Substitutions in a minibinder against a TerB family protein

The target was a TerB family tellurite resistance protein from Cryomorphaceae.

Target sequence: MEATLSKDTVALIDKLKSLVEKKGIVKDDVVKLLTELRPHFIEQKEPLITRVTRLTAEYIDDKGTFDINLLAEEDEEGNIDQDIDMNSEDSFNDVKENFLYLLDLFAHPENSVNKEELQRIKAIYLDRDMF

Starting binder sequence: MSLKELKEEFKKIKEKAIELGLEEIESDDKDAWLKFPKSGIMILIDLPIIIFNDKPGKPPIILYFLPGSNSILTIEDKTYEEQLEIIKKLQ

Predicted structure:
């Protein structure tokens, strides 16, 4: 069983949540906070979360936003559209909701279901990384 | 040292660790978490540093890799310049 996160780690996650709730994905600010967060996961011996934190920062640094629909559901044919429609009127709120979901996973590493979700999210990033 | 040179050294160090019996946990071309199978101690190779993490919430042991060095250092709460001075004294 993994150890509970330190107070400093939780505080950085909460700071990042507050930033995103208020302003959405402000690229440089979010990348900076993710970069500050990563060493805390290293100290907590969280290899998966450490890697997902780096991949998230790289994705946002490259794309300028978090246009991934982590909360997507299967359609009638079993297909899952993992993209947020950035032309939608709901896109700003969808981006925020999905990124805040990710931060909730980071906040509870002791939960094995969250670890499974982090593995899935890692796979999404790696699938989108063109050779 | 250039980014290209750091990447080449990273590959060499990772391959050596695997040859010595460490298990890869989370690894790609930028950093690598490996584990000593017997003790369970994990390391992170993220050049120019190598970090030993024994338990969550304890201070890590940070090793600064210098080309050509086999020295192991424990460095806590030191600036980069202070760490360099310690490394020079150990050589």
């Amino acid at each position: 069983m993994e150890a509970t996160l330190s107070k400093d780690t939780v505080a950085l996650i909460d700071k990042l949540k507050s930033l995103v709730e208020k302003k959405g994905i402000v690229k440089d600010d979010v990348v900076k906070l993710l970069t500050e967060l990563r060493p805390h996961f290293i100290e907590q011996k969280e290899p998966l979360i450490t890697r997902v934190t780096r991949l998230t920062a790289e994705y946002i640094d490259d794309k300028g936003t978090f246009d991934i629909n982590l909360l997507a559901e299967e359609d009638e044919e079993g297909n899952i559209d993992q993209d947020i429609d950035m032309n939608s009127e709901d896109s700003f709120n969808d981006v925020k909701e999905n990124f805040l979901y990710l931060l909730d996973l980071f906040a509870h590493p002791e939960n094995s279901v969250n670890k499974e979700e982090l593995q899935r999210i890692k796979a999404i990033y790696l699938d989108r990384d063109m050779f | 040292m250039s980014l290209k040179e750091l990447k080449e050294e990273f590959k060499k160090i990772k391959e050596k660790a695997i040859e010595l019996g460490l298990e890869e946990i989370e690894s790609d071309d930028k950093d690598a978490w490996l584990k000593f199978p017997k003790s369970g101690i994990m390391i992170l190779i993220d050049l120019p540093i190598i970090i030993f993490n024994d338990k969550p919430g304890k201070p890590p042991i940070i090793l600064y890799f210098l080309p050509g060095s086999n020295s192991i250092l424990t460095i806590e709460d030191k600036t980069y310049e202070e760490q360099l001075e310690i490394i020079k004294k150990l050589q």

All structures and changes in binding were computed predictions, and none was checked by experiment.

The first variant carried W33M, in the binder's second strand, where Trp33 lay against target Ile42, Pro47 and Thr50. In silico, the substitution lowered affinity for the target, and the starting design remained the parent sequence. The variant could not be placed reliably on the target, but a slim, flexible methionine probably covered this largely nonpolar patch less well than the broad indole ring.

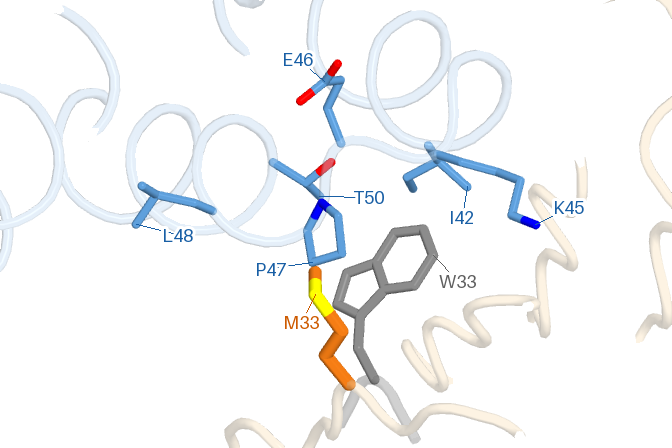
W33M laid onto the earlier pose, with the old side chain gray, the new one orange, and target Ile42, Lys45, Glu46, Pro47, Leu48 and Thr50 blue. Dashes in these pictures mark polar contacts in a single prediction; some don't hold up in repeat predictions, and the text doesn't count them.

P60N replaced a binder loop proline that rested on target Glu43. With this substitution, the modelled complex seemed far more tightly bound, and the variant became the parent sequence. Asn60 made no lasting contact, but the binder shifted: its Leu66 formed a backbone hydrogen bond to target Lys45, and its Ile72 met target Glu43. Binder Ile25 left target Pro47, and binder Asn53 lost its hydrogen bonds to target Ile42 and Lys45. Removing the rigid proline may have let the binder settle more favorably.

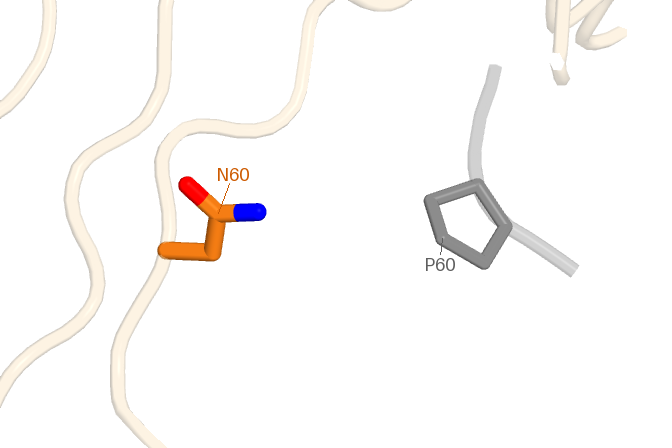
P60N, with the old binder laid onto the new pose.

L66W enlarged the binder loop residue whose backbone bonded to target Lys45. The variant was predicted to bind about as tightly as the parent sequence and was not kept. Trp66 leaned on Lys45 in place of the hydrogen bond, and binder Ile51 reached target Asp61, an apparently even exchange.

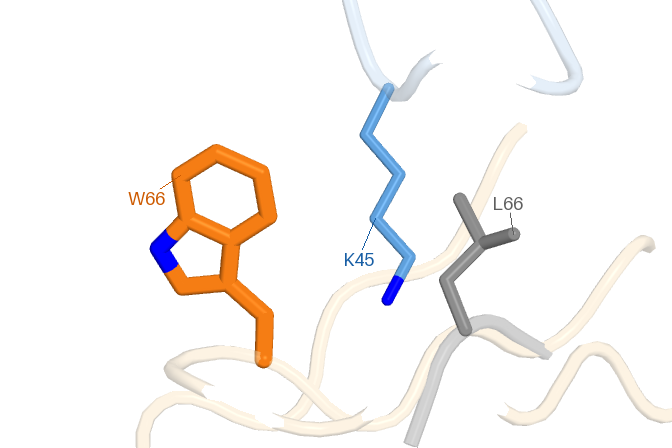
L66W beside target Lys45, with the old binder laid onto the new pose.

D31E lengthened an acid in the binder's second strand that formed salt bridges with target Arg38 and Arg54. As a result, predicted affinity was gained, and the substitution joined P60N in the parent sequence. Glu31 kept those bridges, lay against target Arg51 and hydrogen-bonded to its backbone, while binder Ile25 returned to target Pro47. The extra methylene probably let the carboxylate reach further among the arginines.

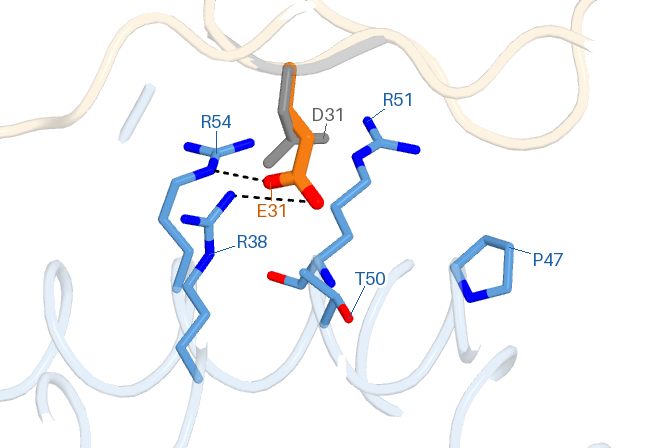
D31E among target Arg38, Pro47, Thr50, Arg51 and Arg54.

E31L put a hydrocarbon side chain at the same position, where glutamate engaged target Arg38, Arg51 and Arg54. It made computed binding much weaker. Leu31 only grazed target Arg38, Thr50 and Arg54, although binder Trp33 gained contact with target Glu46. Nonpolar bulk appeared to be no substitute for a negative charge in such basic surroundings.

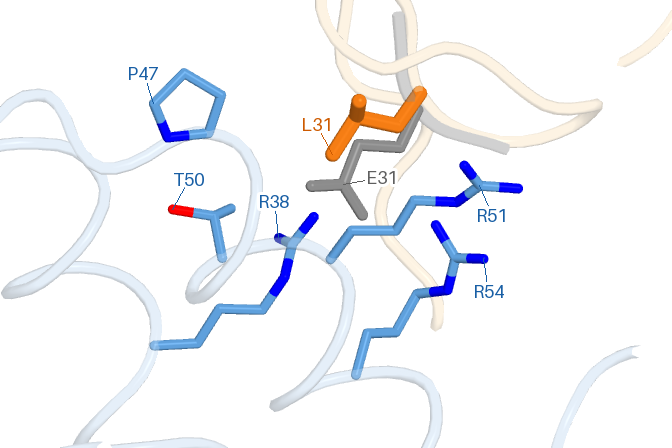
E31L among target Arg38, Pro47, Thr50, Arg51 and Arg54.

W33Q exchanged the binder's indole over target Ile42, Pro47 and Thr50 for a polar amide. In silico, affinity fell sharply. Gln33 touched Pro47 and hydrogen-bonded to its backbone but no longer reached Ile42 or Thr50. The binder also moved, making new contacts elsewhere while its Ile25 and Glu26 came away from target Pro47. The hydrogen bond presumably could not repay the loss of nonpolar cover.

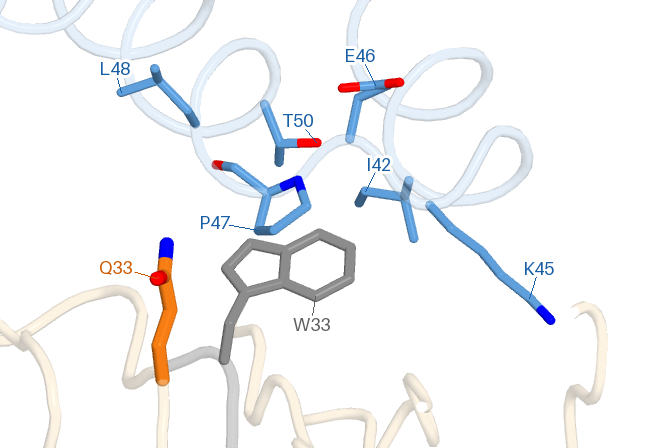
W33Q with target Ile42, Lys45, Glu46, Pro47, Leu48 and Thr50.

D46F, in the binder's third strand, replaced an aspartate that was ion-paired with target Arg38. With this substitution, the predicted complex seemed far more loosely bound. Phe46 scarcely met Arg38, and binder Glu31 lost its hydrogen bond to the backbone of target Arg51. Aromatic rings can stack on arginine, but this one apparently found no arrangement that could replace the salt bridge.

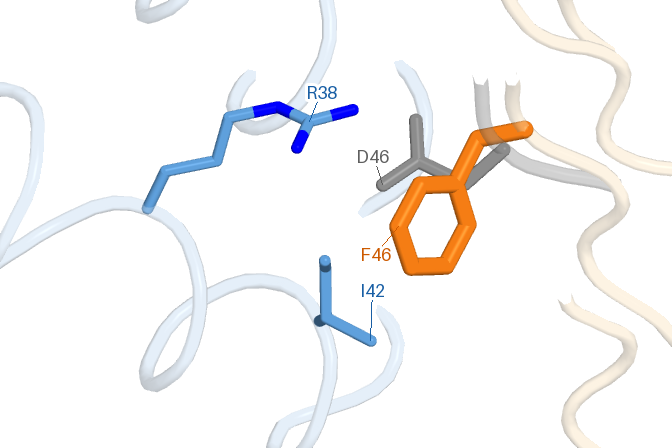
D46F near target Arg38 and Ile42.

D28Q neutralized an aspartate in the binder's first strand that lay against target Arg51 and formed salt bridges with it and Arg54. The variant was expected to bind much less tightly than the parent sequence. Gln28 still touched Arg51 and hydrogen-bonded to it, but the bridges were gone, as were the hydrogen bonds from binder Ser27 and Glu31 to that arginine. A neutral amide was probably a poor partner for neighboring positive charges.

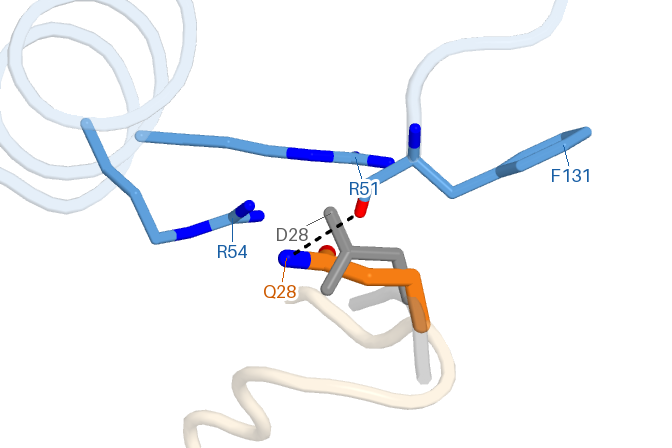
D28Q with target Arg51, Arg54 and Phe131.

D28H placed an imidazole where the same aspartate bridged target Arg51 and Arg54. As a result, much of the predicted affinity was lost. No dependable arrangement of the complex emerged, so the new contacts were uncertain. Histidine is mostly uncharged at neutral pH, and like glutamine it probably lacked the charge this site favored.

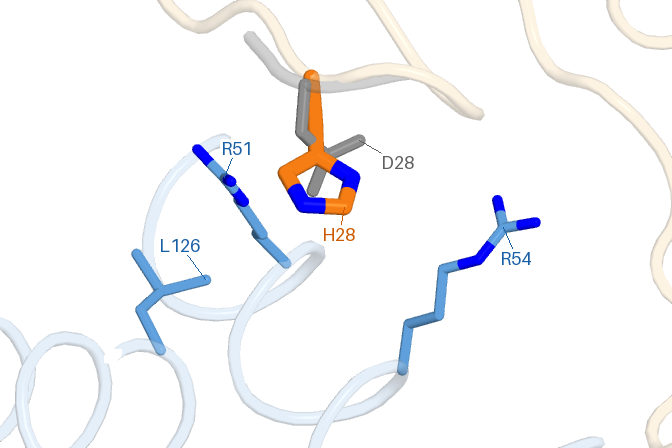
D28H with target Arg51, Arg54 and Leu126.

E31P introduced proline into the binder's second strand, replacing the glutamate that met target Arg38, Arg51 and Arg54. It made modelled binding far weaker. The binder's position could not be established with confidence. Loss of the carboxylate was a likely cause, as with leucine, and proline, having no backbone amide hydrogen, may also have disturbed the strand.

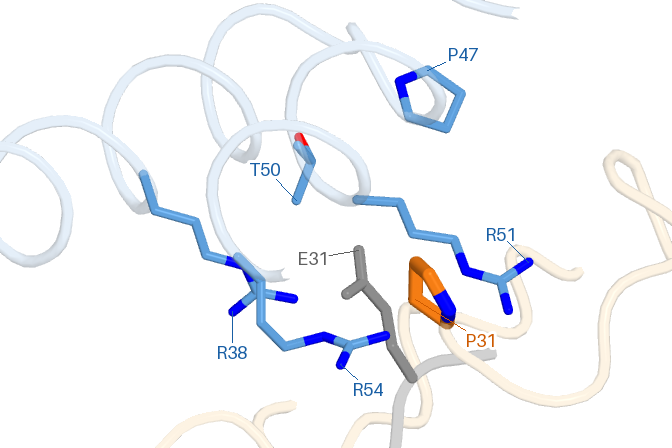
E31P among target Arg38, Pro47, Thr50, Arg51 and Arg54.

E26Y altered a glutamate in the binder's first strand that ran along target Pro47, Leu48 and Arg51 and paired its charge with Arg51 and Lys122. In silico, it greatly lowered affinity. Tyr26 stayed against Pro47 and Arg51 but gave up Leu48 and the salt bridges. Binder Ile25 also left Pro47, and binder Ser27 and Glu31 lost their hydrogen bonds to Arg51. The acid seemed to help hold this whole group of contacts together.

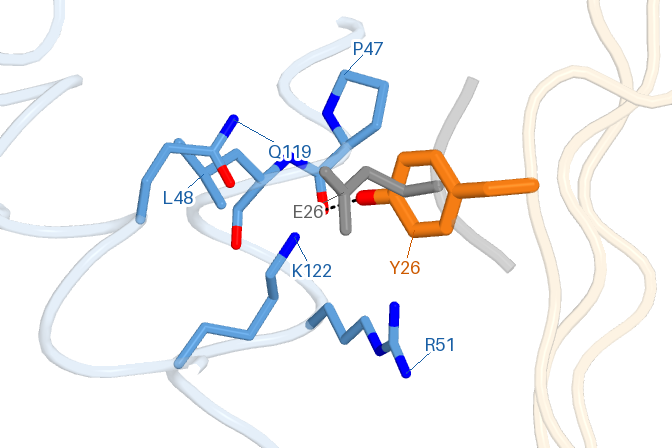
E26Y with target Pro47, Leu48, Arg51, Gln119 and Lys122.

G68E added an acid at a binder loop position with no persistent target contact. With it, the computed complex seemed about as tightly bound as before, and glycine was retained. The backbone of Glu68 hydrogen-bonded to target Lys45 and binder Met42 met target Pro47, while binder Ser27 lost its bond to target Arg51. The new carboxylate formed no salt bridge, which may explain why it added little.

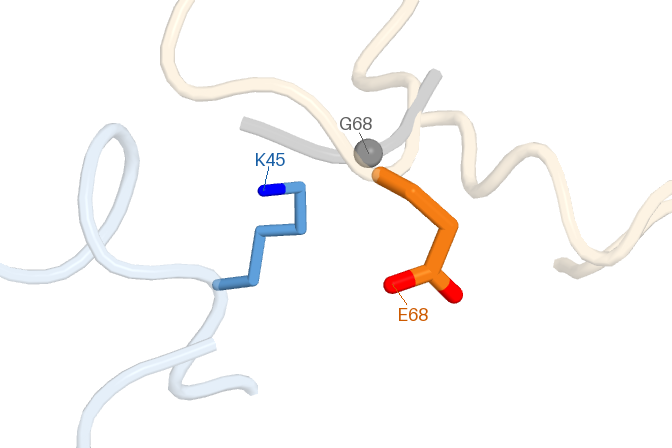
G68E beside target Lys45.

W33Y substituted a smaller aromatic ring for the binder tryptophan covering target Ile42, Pro47 and Thr50. The variant was predicted to bind less tightly than the parent sequence. Tyr33 kept Pro47 and Thr50 and hydrogen-bonded to the latter, but lost Ile42. Together with the methionine and glutamine variants, this suggested that the full breadth of the indole was needed to span the patch.

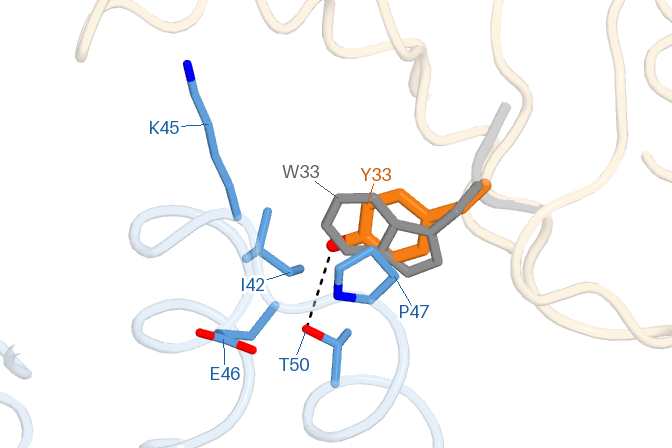
W33Y with target Ile42, Lys45, Glu46, Pro47 and Thr50.

F65Y added a hydroxyl to a residue in the binder's fourth strand that had no stable contact with the target. Predicted affinity was gained, and the substitution was carried into the parent sequence. Tyr65 likewise made no lasting contact, but binder Glu31 now lay against target Thr50 and binder Met42 against target Pro47, while binder Ser27 lost its backbone bond to target Arg51. An indirect adjustment of the sheet was possible, though the contacts gave no clear explanation.

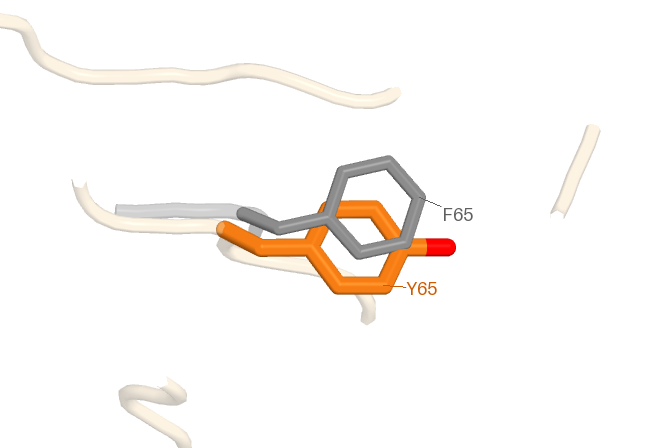
The F65Y substitution in the binder.

N70D placed a negative charge on a binder loop residue that brushed target Glu43 and Gln44. It made computed binding weaker. Asp70 held no steady contact, and binder Met42 left target Pro47, although binder Tyr64 reached target Ile42. Repulsion from Glu43 was a plausible cause.

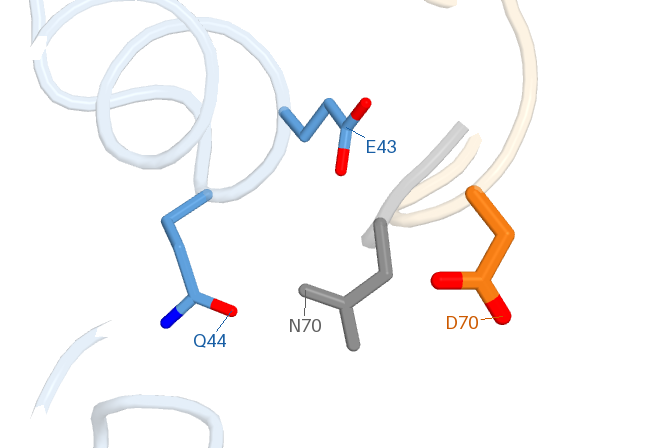
N70D near target Glu43 and Gln44.

L44F enlarged a leucine in the binder's third strand that sat against target Ile42. In silico, affinity dropped steeply. Phe44 kept Ile42 and reached target Thr50, and binder Tyr64 also met Ile42, but binder Glu31 lost its contact with Thr50. The ring may have crowded that glutamate, although the contacts alone did not account for so large a loss.

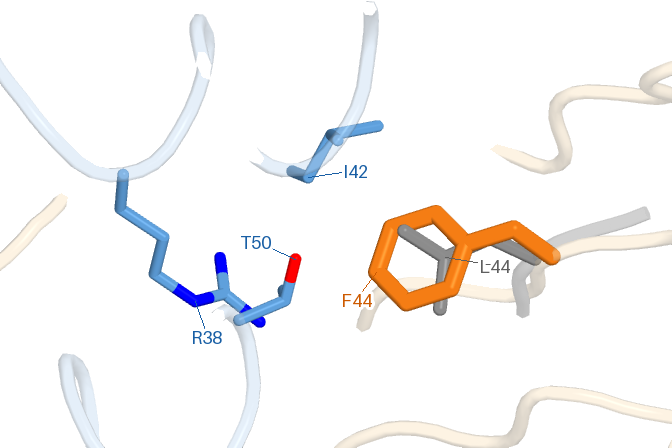
L44F with target Arg38, Ile42 and Thr50.

D46E lengthened the binder aspartate paired with target Arg38 while preserving its charge. With this substitution, the modelled complex seemed much more loosely bound. The salt bridge survived, but the binder moved. Its Glu31 left target Thr50 and its Trp33 left target Lys45, while its Ser27 regained the bond to target Arg51. Accommodating the longer acid probably displaced the rest of the interface, in contrast to the same exchange at binder position 31.

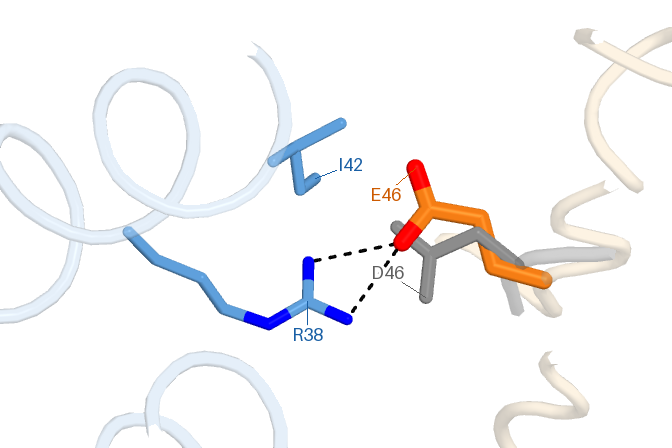
D46E near target Arg38 and Ile42.

E8K reversed a charge in the binder's first helix, at a residue that did not engage the target. The variant was expected to bind about as tightly as the parent sequence and was not adopted. Lys8 found no partner on the target either, so the charge there probably mattered little to recognition.

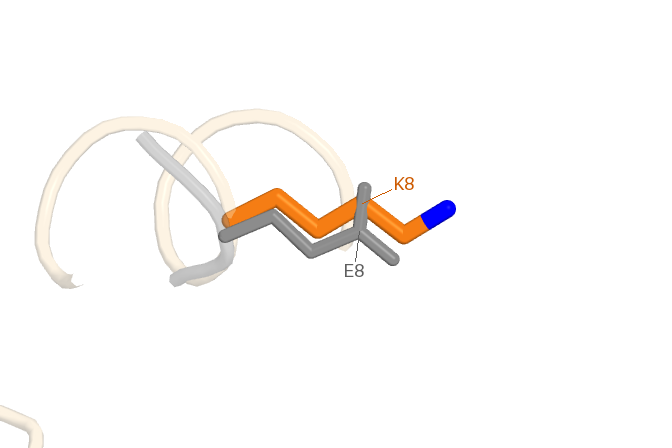
The E8K substitution in the binder.

S27Y put a large ring in the binder's first strand, where serine only lightly touched target Arg51. As a result, a great deal of predicted affinity was lost. Tyr27 made a backbone hydrogen bond to Arg51, but binder Glu31 and Trp33 parted from target Thr50 and Lys45, respectively. The same changes had accompanied D46E, suggesting that this bond mattered less than the seating of the second strand.

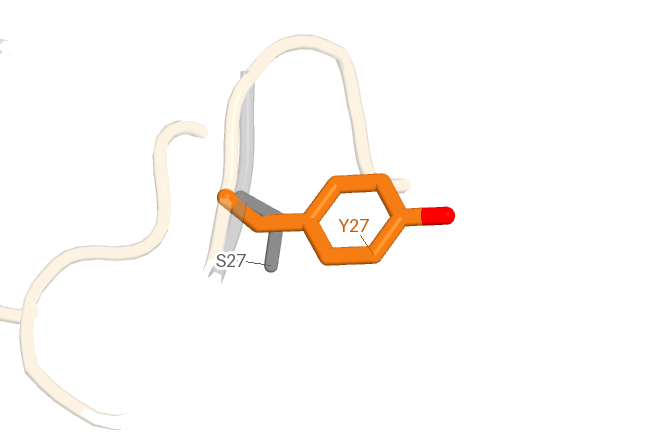
The S27Y substitution in the binder.

The best design overall combined P60N, D31E and F65Y. It was predicted to bind far more tightly than the starting design, and its interface was modelled with confidence.

Final binder sequence: MSLKELKEEFKKIKEKAIELGLEEIESDDKEAWLKFPKSGIMILIDLPIIIFNDKPGKPNIILYYLPGSNSILTIEDKTYEEQLEIIKKLQ

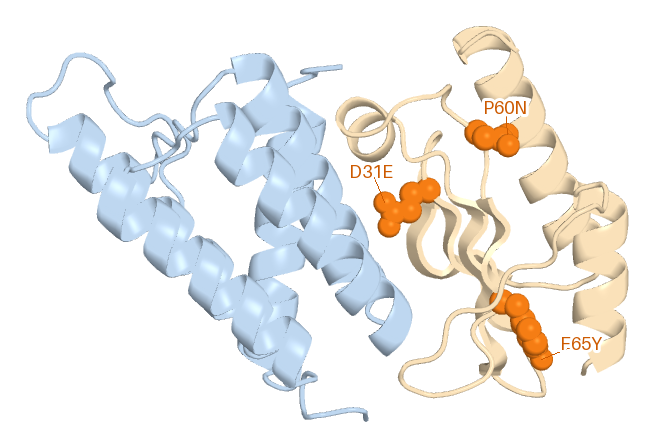
The whole final complex, with the target pale blue, the binder pale orange and the side chains changed by D31E, P60N and F65Y as orange spheres.

The predictions favored a binder that met the target's basic residues with acids of the proper reach. Binder Glu26 paired with target Arg51 and Lys122, binder Asp28 with target Arg51 and Arg54, binder Glu31 with target Arg38 and Arg54, and binder Asp46 with target Arg38. Length mattered as well as charge, with glutamate preferred at position 31 and aspartate at position 46. Beside these acids, the target patch of Ile42, Pro47 and Thr50 was best covered by binder Trp33, supported by Leu44, Ile25 and Met42. Asparagine at binder position 60 and tyrosine at 65 were also favored, apparently through indirect effects on how the binder sat.

The models disfavored neutral replacements for any of those acids, smaller side chains at binder position 33, aromatic bulk at 27 or 44, and a negative charge at 70, near target Glu43. The substitutions tried at binder positions 8, 66 and 68 made little predicted difference.